# Editing a minibinder against a DUF402 protein

The target is a DUF402 domain-containing protein. Its binding site combines beta strands with neighboring loops, offering aromatic and aliphatic side chains alongside charged ones.

Target sequence: MTYQRSQAKDHAYPIELPFWQAPNDDIVIKSKGDTLTAYCKIWYKPAKYSKFTGIFEFSNVWAMHFERNKQCAYYSHCDSDDFNSCYWVIPESSWLEQLVNERQSHFPNWQQYDRGDYWHYIIQSHSFYVEVIAKQIKISKKQLKGIF

Starting design, a 63-residue minibinder: MKLTLLLKFDFIDEGETFYFYRDIDTNRYYVEITDKNGKLISRSIYDADNGKLLEKIKIKKKE

The two are predicted to dock like this:
Amino acid sequence: MTYQRSQAKDHAYPIELPFWQAPNDDIVIKSKGDTLTAYCKIWYKPAKYSKFTGIFEFSNVWAMHFERNKQCAYYSHCDSDDFNSCYWVIPESSWLEQLVNERQSHFPNWQQYDRGDYWHYIIQSHSFYVEVIAKQIKISKKQLKGIF
Amino acid sequence: MKLTLLLKFDFIDEGETFYFYRDIDTNRYYVEITDKNGKLISRSIYDADNGKLLEKIKIKKKE
């Protein structure tokens, strides 16, 4: 099977997080309805885990893509900071464009019934890569048990 | 220069706000973060054609 990436010209822009996402750990994904929540471990020092869990809560989710062990070109673009962000935005998303074109071809007036702007978000760690098309994101941290 | 706000969101627990702008005149993206009082913490400017970082400014936090 030939994997085609028409989005070779997509540019991802890193967003600094208010916490240090642990870079080498699993990201837990949970979905319910049109909400998708990603959970990550947080460091407070190199290799020292916080009691808090990082939370990315997406609302009005249109699509999600998950891969393990993806070699993601976007990760290397955030190499100027001591604590690199693993959260990225693609403002000119070819994936979103494809989703829009597909929906438009079947439902020409869909925007009258689904208002607001969708955005393409990325959350990644060393071995996990998650892409989400959604309208809103909330980022927080909480002390949670049983997630990992 | 005329900045158009594309995306805004809050980092709930820190009171920080993220702003993502497009400057059509120069074809650049501006990524700005403010503290809970609205004071600029950082600004990154990217070339929208190739995605490269052009400028990054970090402003010291008050203690």

The binder's first strand lies against target residues including Trp119, Ile137 and Ile139. Its other strands meet the target loops around Tyr13 and Glu92.

All structures and binding outcomes here are computed, not measured. Each mutant is made from and compared with the reference, the best design so far, and its edits carry forward only if it does better.

## 1. Phe20→Val

The Phe20→Val mutant shows reduced predicted binding. In the binder's second strand, Phe20 rests against target Tyr13 and Pro91. With valine, no reliable bound arrangement emerges, perhaps because the short side chain cannot fill the ring's space.

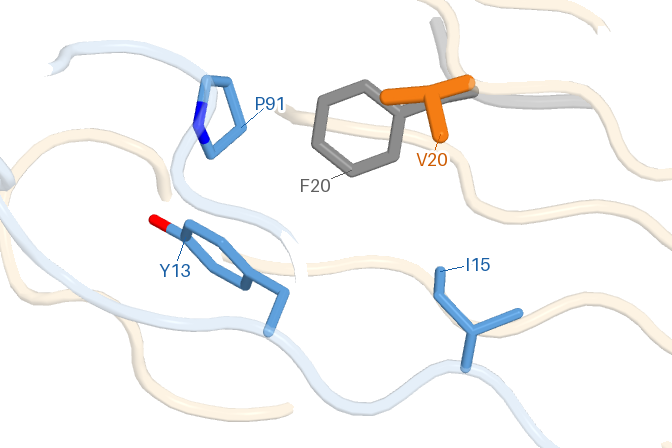
Phe20→Val, with the old side chain gray, the new one orange, and target Tyr13, Ile15 and Pro91 blue. The close-ups each come from a single predicted structure, whose polar contacts are dashed; the discussion ignores those that don't recur across predictions.

## 2. Ile33→Val

Let's talk about Ile33→Val. It is predicted to hurt binding. Ile33, in the binder's third strand, only grazes target Glu16, and valine makes no lasting contact. Binder Ile12 also loses its packing with target Ser140, so the cost may be partly indirect.

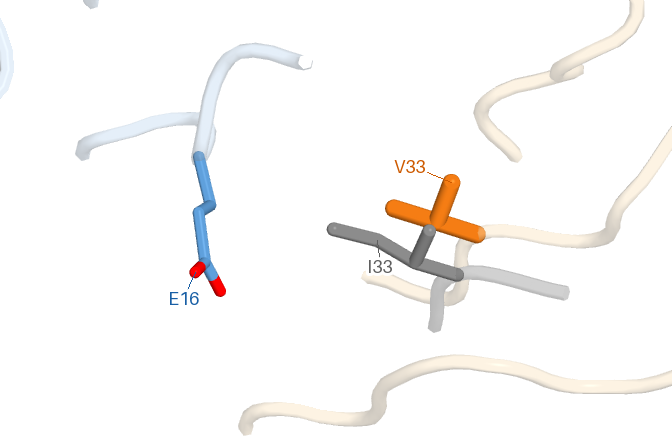
Ile33→Val beside target Glu16.

## 3. Ile12→Met

The Ile12→Met mutant, built from the reference, is predicted to bind about equally well. This binder loop position still touches target Ser140 but loses its backbone hydrogen bond to target Ile139. Binder Phe18 gains contact with target Glu16, which may compensate. Isoleucine stays.

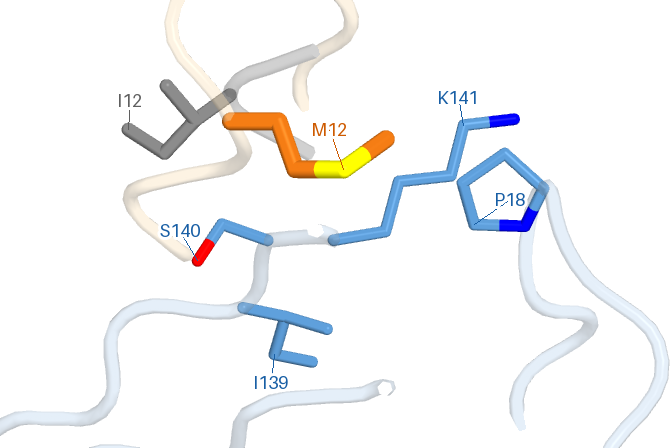
Ile12→Met with target Pro18, Ile139, Ser140 and Lys141.

## 4. Arg22→Pro

The Arg22→Pro mutant shows weaker modelled binding. Arg22, in the binder's second strand, forms a salt bridge with target Glu92, whereas the mutant cannot be placed with confidence. Proline removes both the charge and a backbone hydrogen bond donor, and either loss could matter.

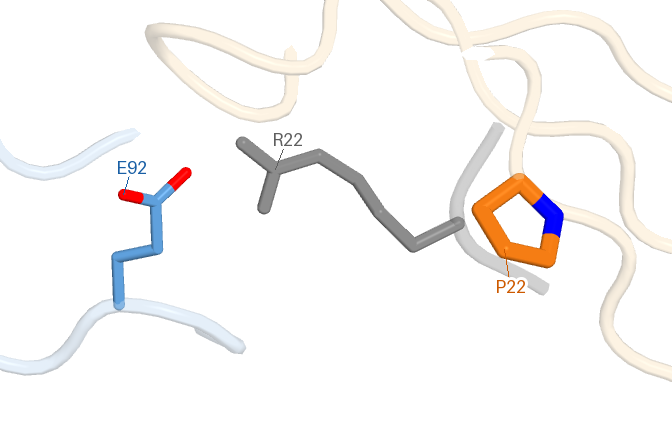
Arg22→Pro near target Glu92, with the mutant laid onto the reference's pose.

## 5. Phe18→Tyr

Let's talk about Phe18→Tyr. It hurts predicted binding. In the binder's second strand, tyrosine keeps phenylalanine's contact with target Ile15, adds one with target Glu16 and hydrogen bonds to that residue's backbone. These gains do not explain the decline.

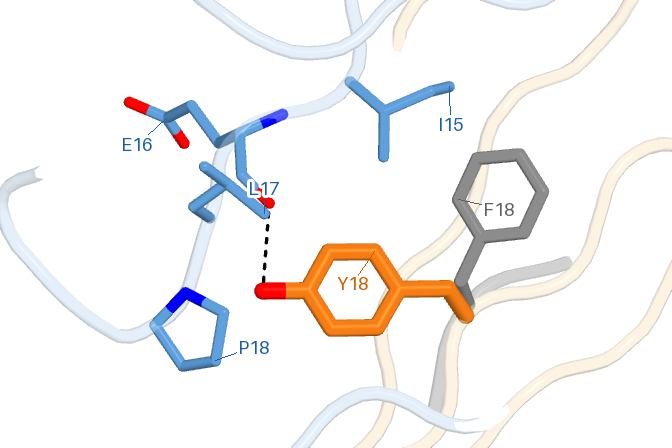
Phe18→Tyr with target Ile15, Glu16, Leu17 and Pro18.

## 6. Leu6→Val/Asp10→Ser

Built from the reference, Leu6→Val/Asp10→Ser is predicted to be the weaker binder. Both edits lie in the first strand. Before and after, binder position 6 sits against target Trp119 and position 10 just brushes target Ile139. The contacts offer no explanation, and neither edit can be singled out.

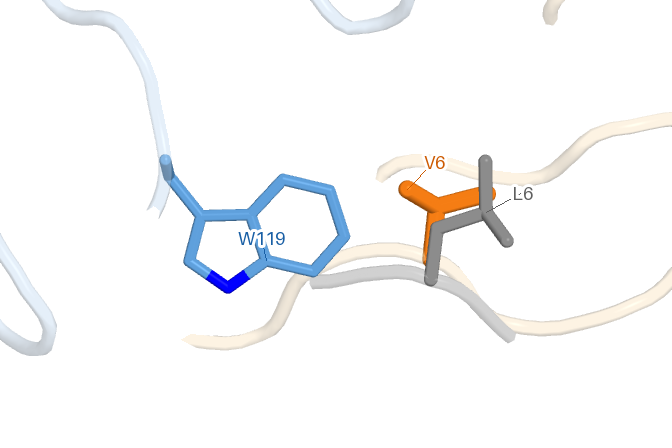
Leu6→Val beside target Trp119.

## 7. Glu16→Pro

The Glu16→Pro mutant shows improved predicted binding and becomes the reference. The binder's Glu16, in its second strand, hardly reaches target Pro18, while proline settles against it. Binder Phe11 gains contacts with target Phe19, Ser140 and Lys141, although binder Glu14 loses its contact with target Pro18 and its salt bridge to target Lys141. The added packing plausibly outweighs those losses.

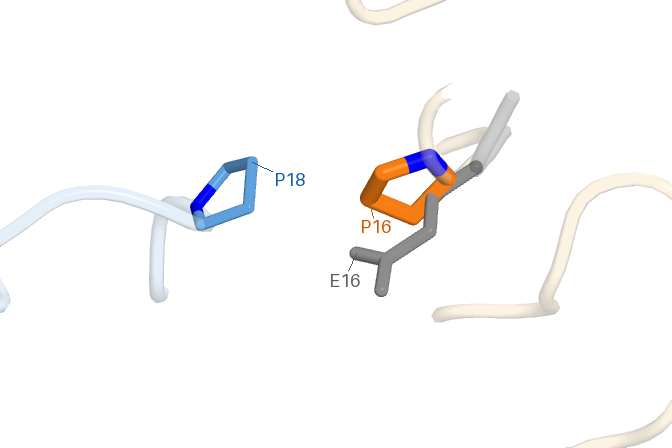
Binder Glu16→Pro beside target Pro18.

## 8. Phe18→Trp

Let's talk about Phe18→Trp. It helps predicted binding and is carried forward. Phenylalanine touches target Ile15 and Leu17 in the reference, and tryptophan touches target Ile15 and Glu16. Binder Phe9 trades target Ile139 for Tyr121, and binder Phe20 loses target Trp119.

Tyrosine also reaches target Glu16 yet fares worse, so that contact is an unlikely explanation. Tryptophan's broader ring may fit this loop better.

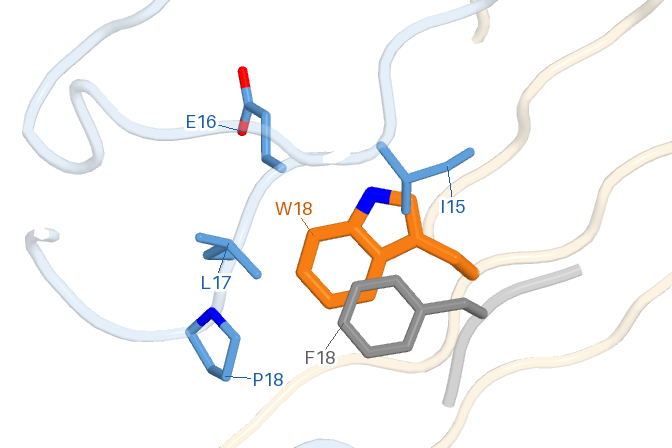
Phe18→Trp with target Ile15, Glu16, Leu17 and Pro18.

## 9. Val31→Leu

The Val31→Leu mutant is built from the new reference, and it is the weaker binder in the prediction. In the binder's third strand, valine skims target Pro14, while leucine presses on target Ile15. Nearby, binder Trp18 gains contacts with that loop, binder Phe9 switches from target Tyr121 back to Ile139, and binder Phe20 loses target Val89. The extra bulk may displace its neighbors.

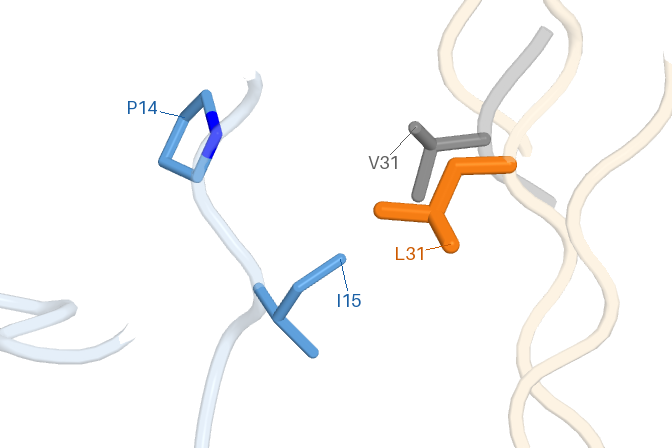
Val31→Leu with target Pro14 and Ile15.

## 10. Phe9→Ile

The Phe9→Ile mutant shows stronger computed binding and becomes the reference. This first-strand position keeps target Ile15 and Ile137 and exchanges target Tyr121 for Ile139. A branched aliphatic side chain may nest among these isoleucines better than a ring. Binder Glu14 also recovers its salt bridge with target Lys141, and binder Phe20 shifts from target Val89 to Trp119.

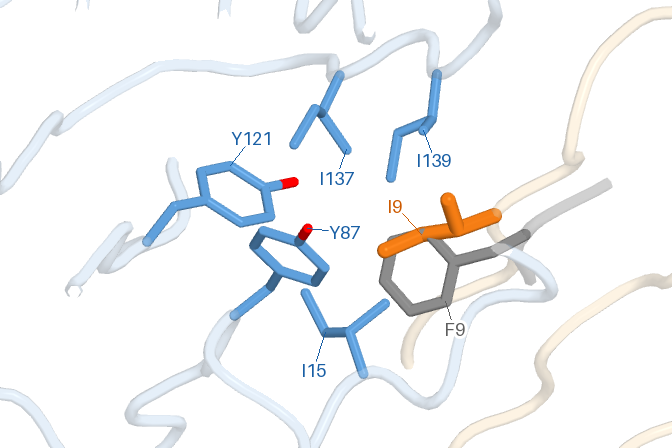
Phe9→Ile with target Ile15, Tyr87, Tyr121, Ile137 and Ile139.

## 11. Asp10→Glu/Phe11→Leu

Let's talk about Asp10→Glu/Phe11→Leu. The pair helps predicted binding, and both first-strand edits are kept. Binder position 10 only grazes target Ile139 with either acid. Leucine retains phenylalanine's contacts with target Pro18, Phe19, Ile139 and Ser140 but drops Lys141. The contacts do not reveal why this helps or which edit is responsible.

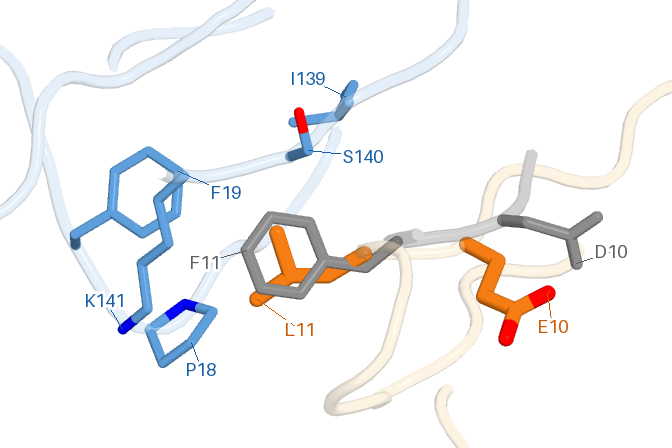
Asp10→Glu/Phe11→Leu with target Pro18, Phe19, Ile139, Ser140 and Lys141.

## 12. Glu10→Gln/Tyr46→Asn

Built from that reference, Glu10→Gln/Tyr46→Asn is predicted to be a far weaker binder. Binder Glu10 has only marginal contact with target Ile139, while Tyr46, in the binder's fourth strand, lies against target Tyr13 and Pro14. The mutant yields no trustworthy complex. Losing the ring seems the likelier cause, but neither edit is tested alone.

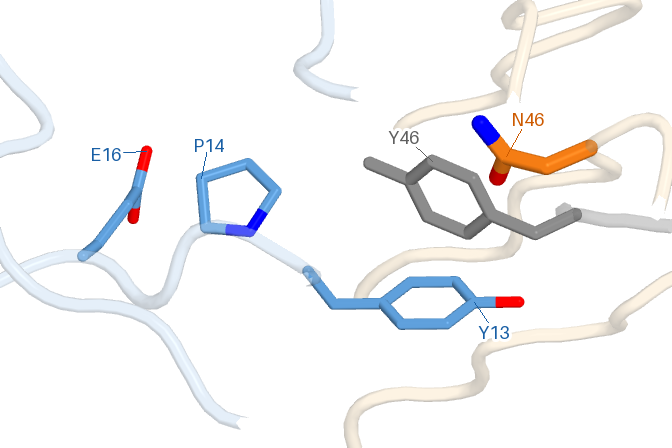
Tyr46→Asn with target Tyr13, Pro14 and Glu16.

## 13. Ile9→Tyr

The Ile9→Tyr mutant shows greatly reduced predicted binding. On the target, tyrosine keeps Ile15 and Ile139, swaps Ile137 for Tyr87 and hydrogen bonds to the Glu16 backbone. Binder Trp18 moves its hydrogen bond from the backbone of target Pro14 to that of Glu16, while binder Leu11 and Pro16 lose target Phe19 and Pro18, respectively. A ring may crowd this greasy spot, especially one tipped with a hydroxyl.

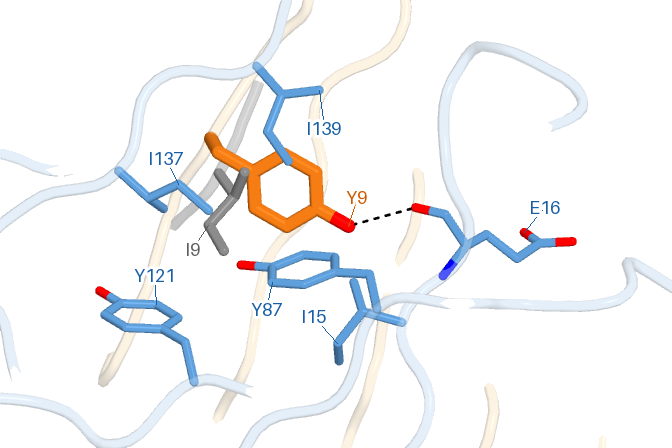
Ile9→Tyr with target Ile15, Glu16, Tyr87, Tyr121, Ile137 and Ile139.

## 14. Ile33→Tyr/Lys58→Leu

Let's talk about Ile33→Tyr/Lys58→Leu. Together they hurt modelled binding. Binder Ile33 now rests on target Glu16, and tyrosine extends that contact to target Leu17 and Pro18. In the binder's fifth strand, leucine gives up Lys58's salt bridge to target Asp82 and finds no stable partner. That loss may outweigh the new packing, though the tyrosine could also be at fault.

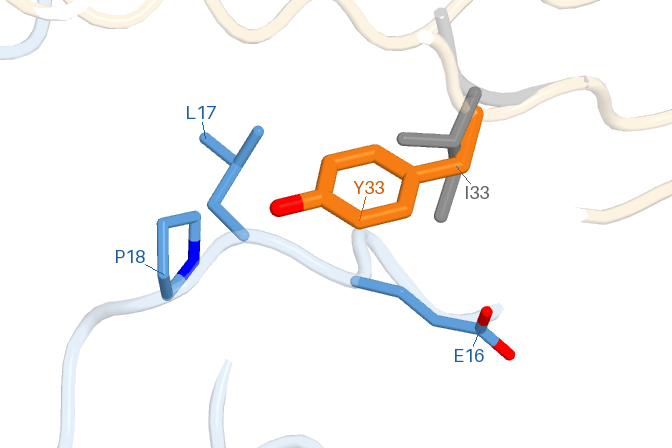
Ile33→Tyr with target Glu16, Leu17 and Pro18.

## 15. Ala48→His/Gly51→Tyr

The Ala48→His/Gly51→Tyr mutant, built from the reference, is expected to bind far more weakly. Both original binder loop residues lightly touch target His11 and Tyr13, and the alanine also brushes target Glu92. The mutant has no dependable placement. Large side chains may not fit here, or the loop may need glycine's flexibility.

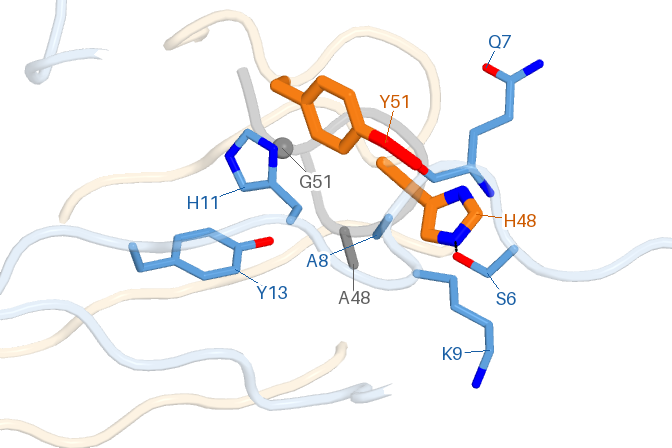
Ala48→His/Gly51→Tyr with target Ser6 through Lys9, His11 and Tyr13.

## 16. Phe20→Val

On the current reference, the Phe20→Val mutant shows sharply reduced predicted binding. Binder Phe20 now contacts target Trp119 as well as Tyr13 and Pro91, and valine again leaves the bound structure uncertain. The repeat suggests that the ring matters in both backgrounds.

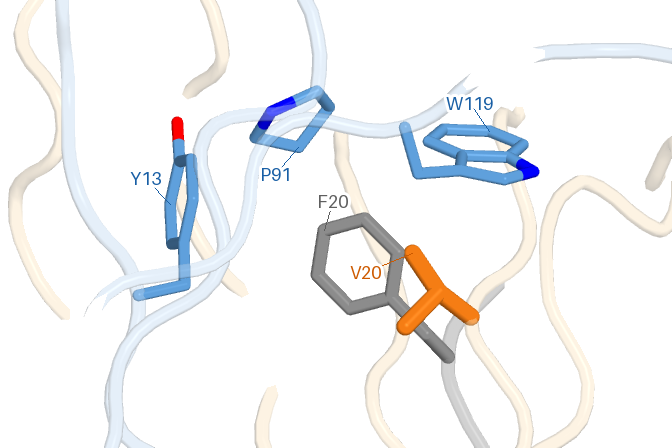
Phe20→Val with target Tyr13, Pro91 and Trp119.

## 17. Glu14→Ala/Trp18→Phe

Let's talk about Glu14→Ala/Trp18→Phe. The pair badly hurts predicted binding. Alanine removes the binder loop's salt bridge and packing with target Lys141. Binder Trp18 touches target Pro14, Ile15 and Val89 and hydrogen bonds to the Pro14 backbone, whereas phenylalanine, lacking a donor, keeps only Ile15. Binder Leu11 also loses target Ser140. Either edit, or both, could account for the drop.

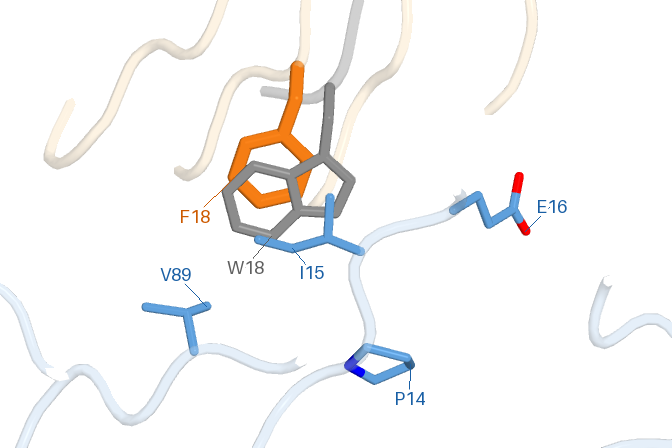
Trp18→Phe with target Pro14, Ile15, Glu16 and Val89.

## 18. Leu7→Ile

Built from the reference, Leu7→Ile is predicted to be neither clearly stronger nor weaker, so leucine stays. This first-strand position keeps target Trp119 and trades target Tyr121 for Val89. Binder Ile12 gains target Ser140 while binder Phe20 loses target Trp119, and the exchanges appear to balance.

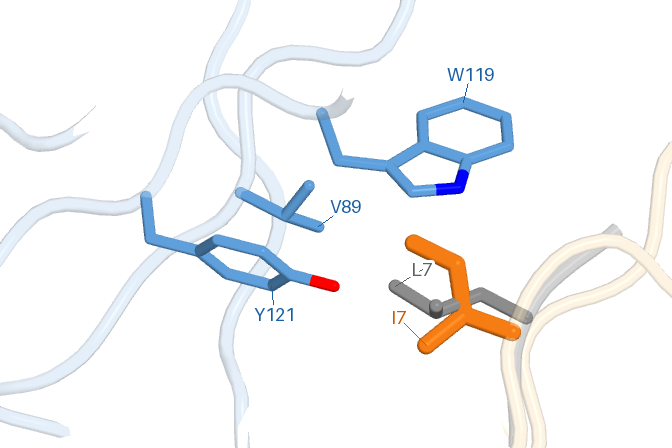
Leu7→Ile with target Val89, Trp119 and Tyr121.

## The final design

The best design is mutant 11, carrying Phe9→Ile/Asp10→Glu/Phe11→Leu/Glu16→Pro/Phe18→Trp. It is predicted to bind far better than the start, with a confidently modelled interface.

Final sequence: MKLTLLLKIELIDEGPTWYFYRDIDTNRYYVEITDKNGKLISRSIYDADNGKLLEKIKIKKKE

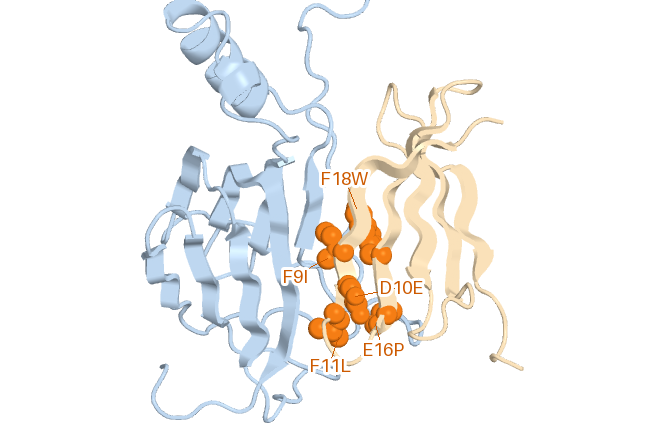
The final complex, with the target pale blue, the binder pale orange and the side chains that differ from the start as orange spheres.

## What this target wants from a binder

The predictions favor aliphatic side chains along the binder's first strand: Leu6, and leucine or isoleucine at position 7, against target Trp119, and binder Ile9 among target Ile15, Ile137 and Ile139. Binder Leu11 covers target Pro18 and Phe19, though its benefit is seen only together with binder Glu10.

Against the target's loops, they favor rings. Binder Pro16 meets target Pro18, binder Trp18 packs and hydrogen bonds at target Pro14, and binder Phe20, Tyr29 and Tyr46 gather around target Tyr13. The favored design also pairs binder Glu14, Arg22, Lys56 and Lys58 with target Lys141, Glu92, Glu16 and Asp82, respectively, although no mutant cleanly isolates these charges.

In the binder, the predictions argue against tyrosine at 9 or 18, valine at 20 or 33, proline at 22 and leucine at 31. Paired edits also caution against removing the ring at 46 or enlarging 48 and 51 together. Extra contacts alone are a poor guide, since several mutants gain packing or hydrogen bonds and still lose predicted affinity.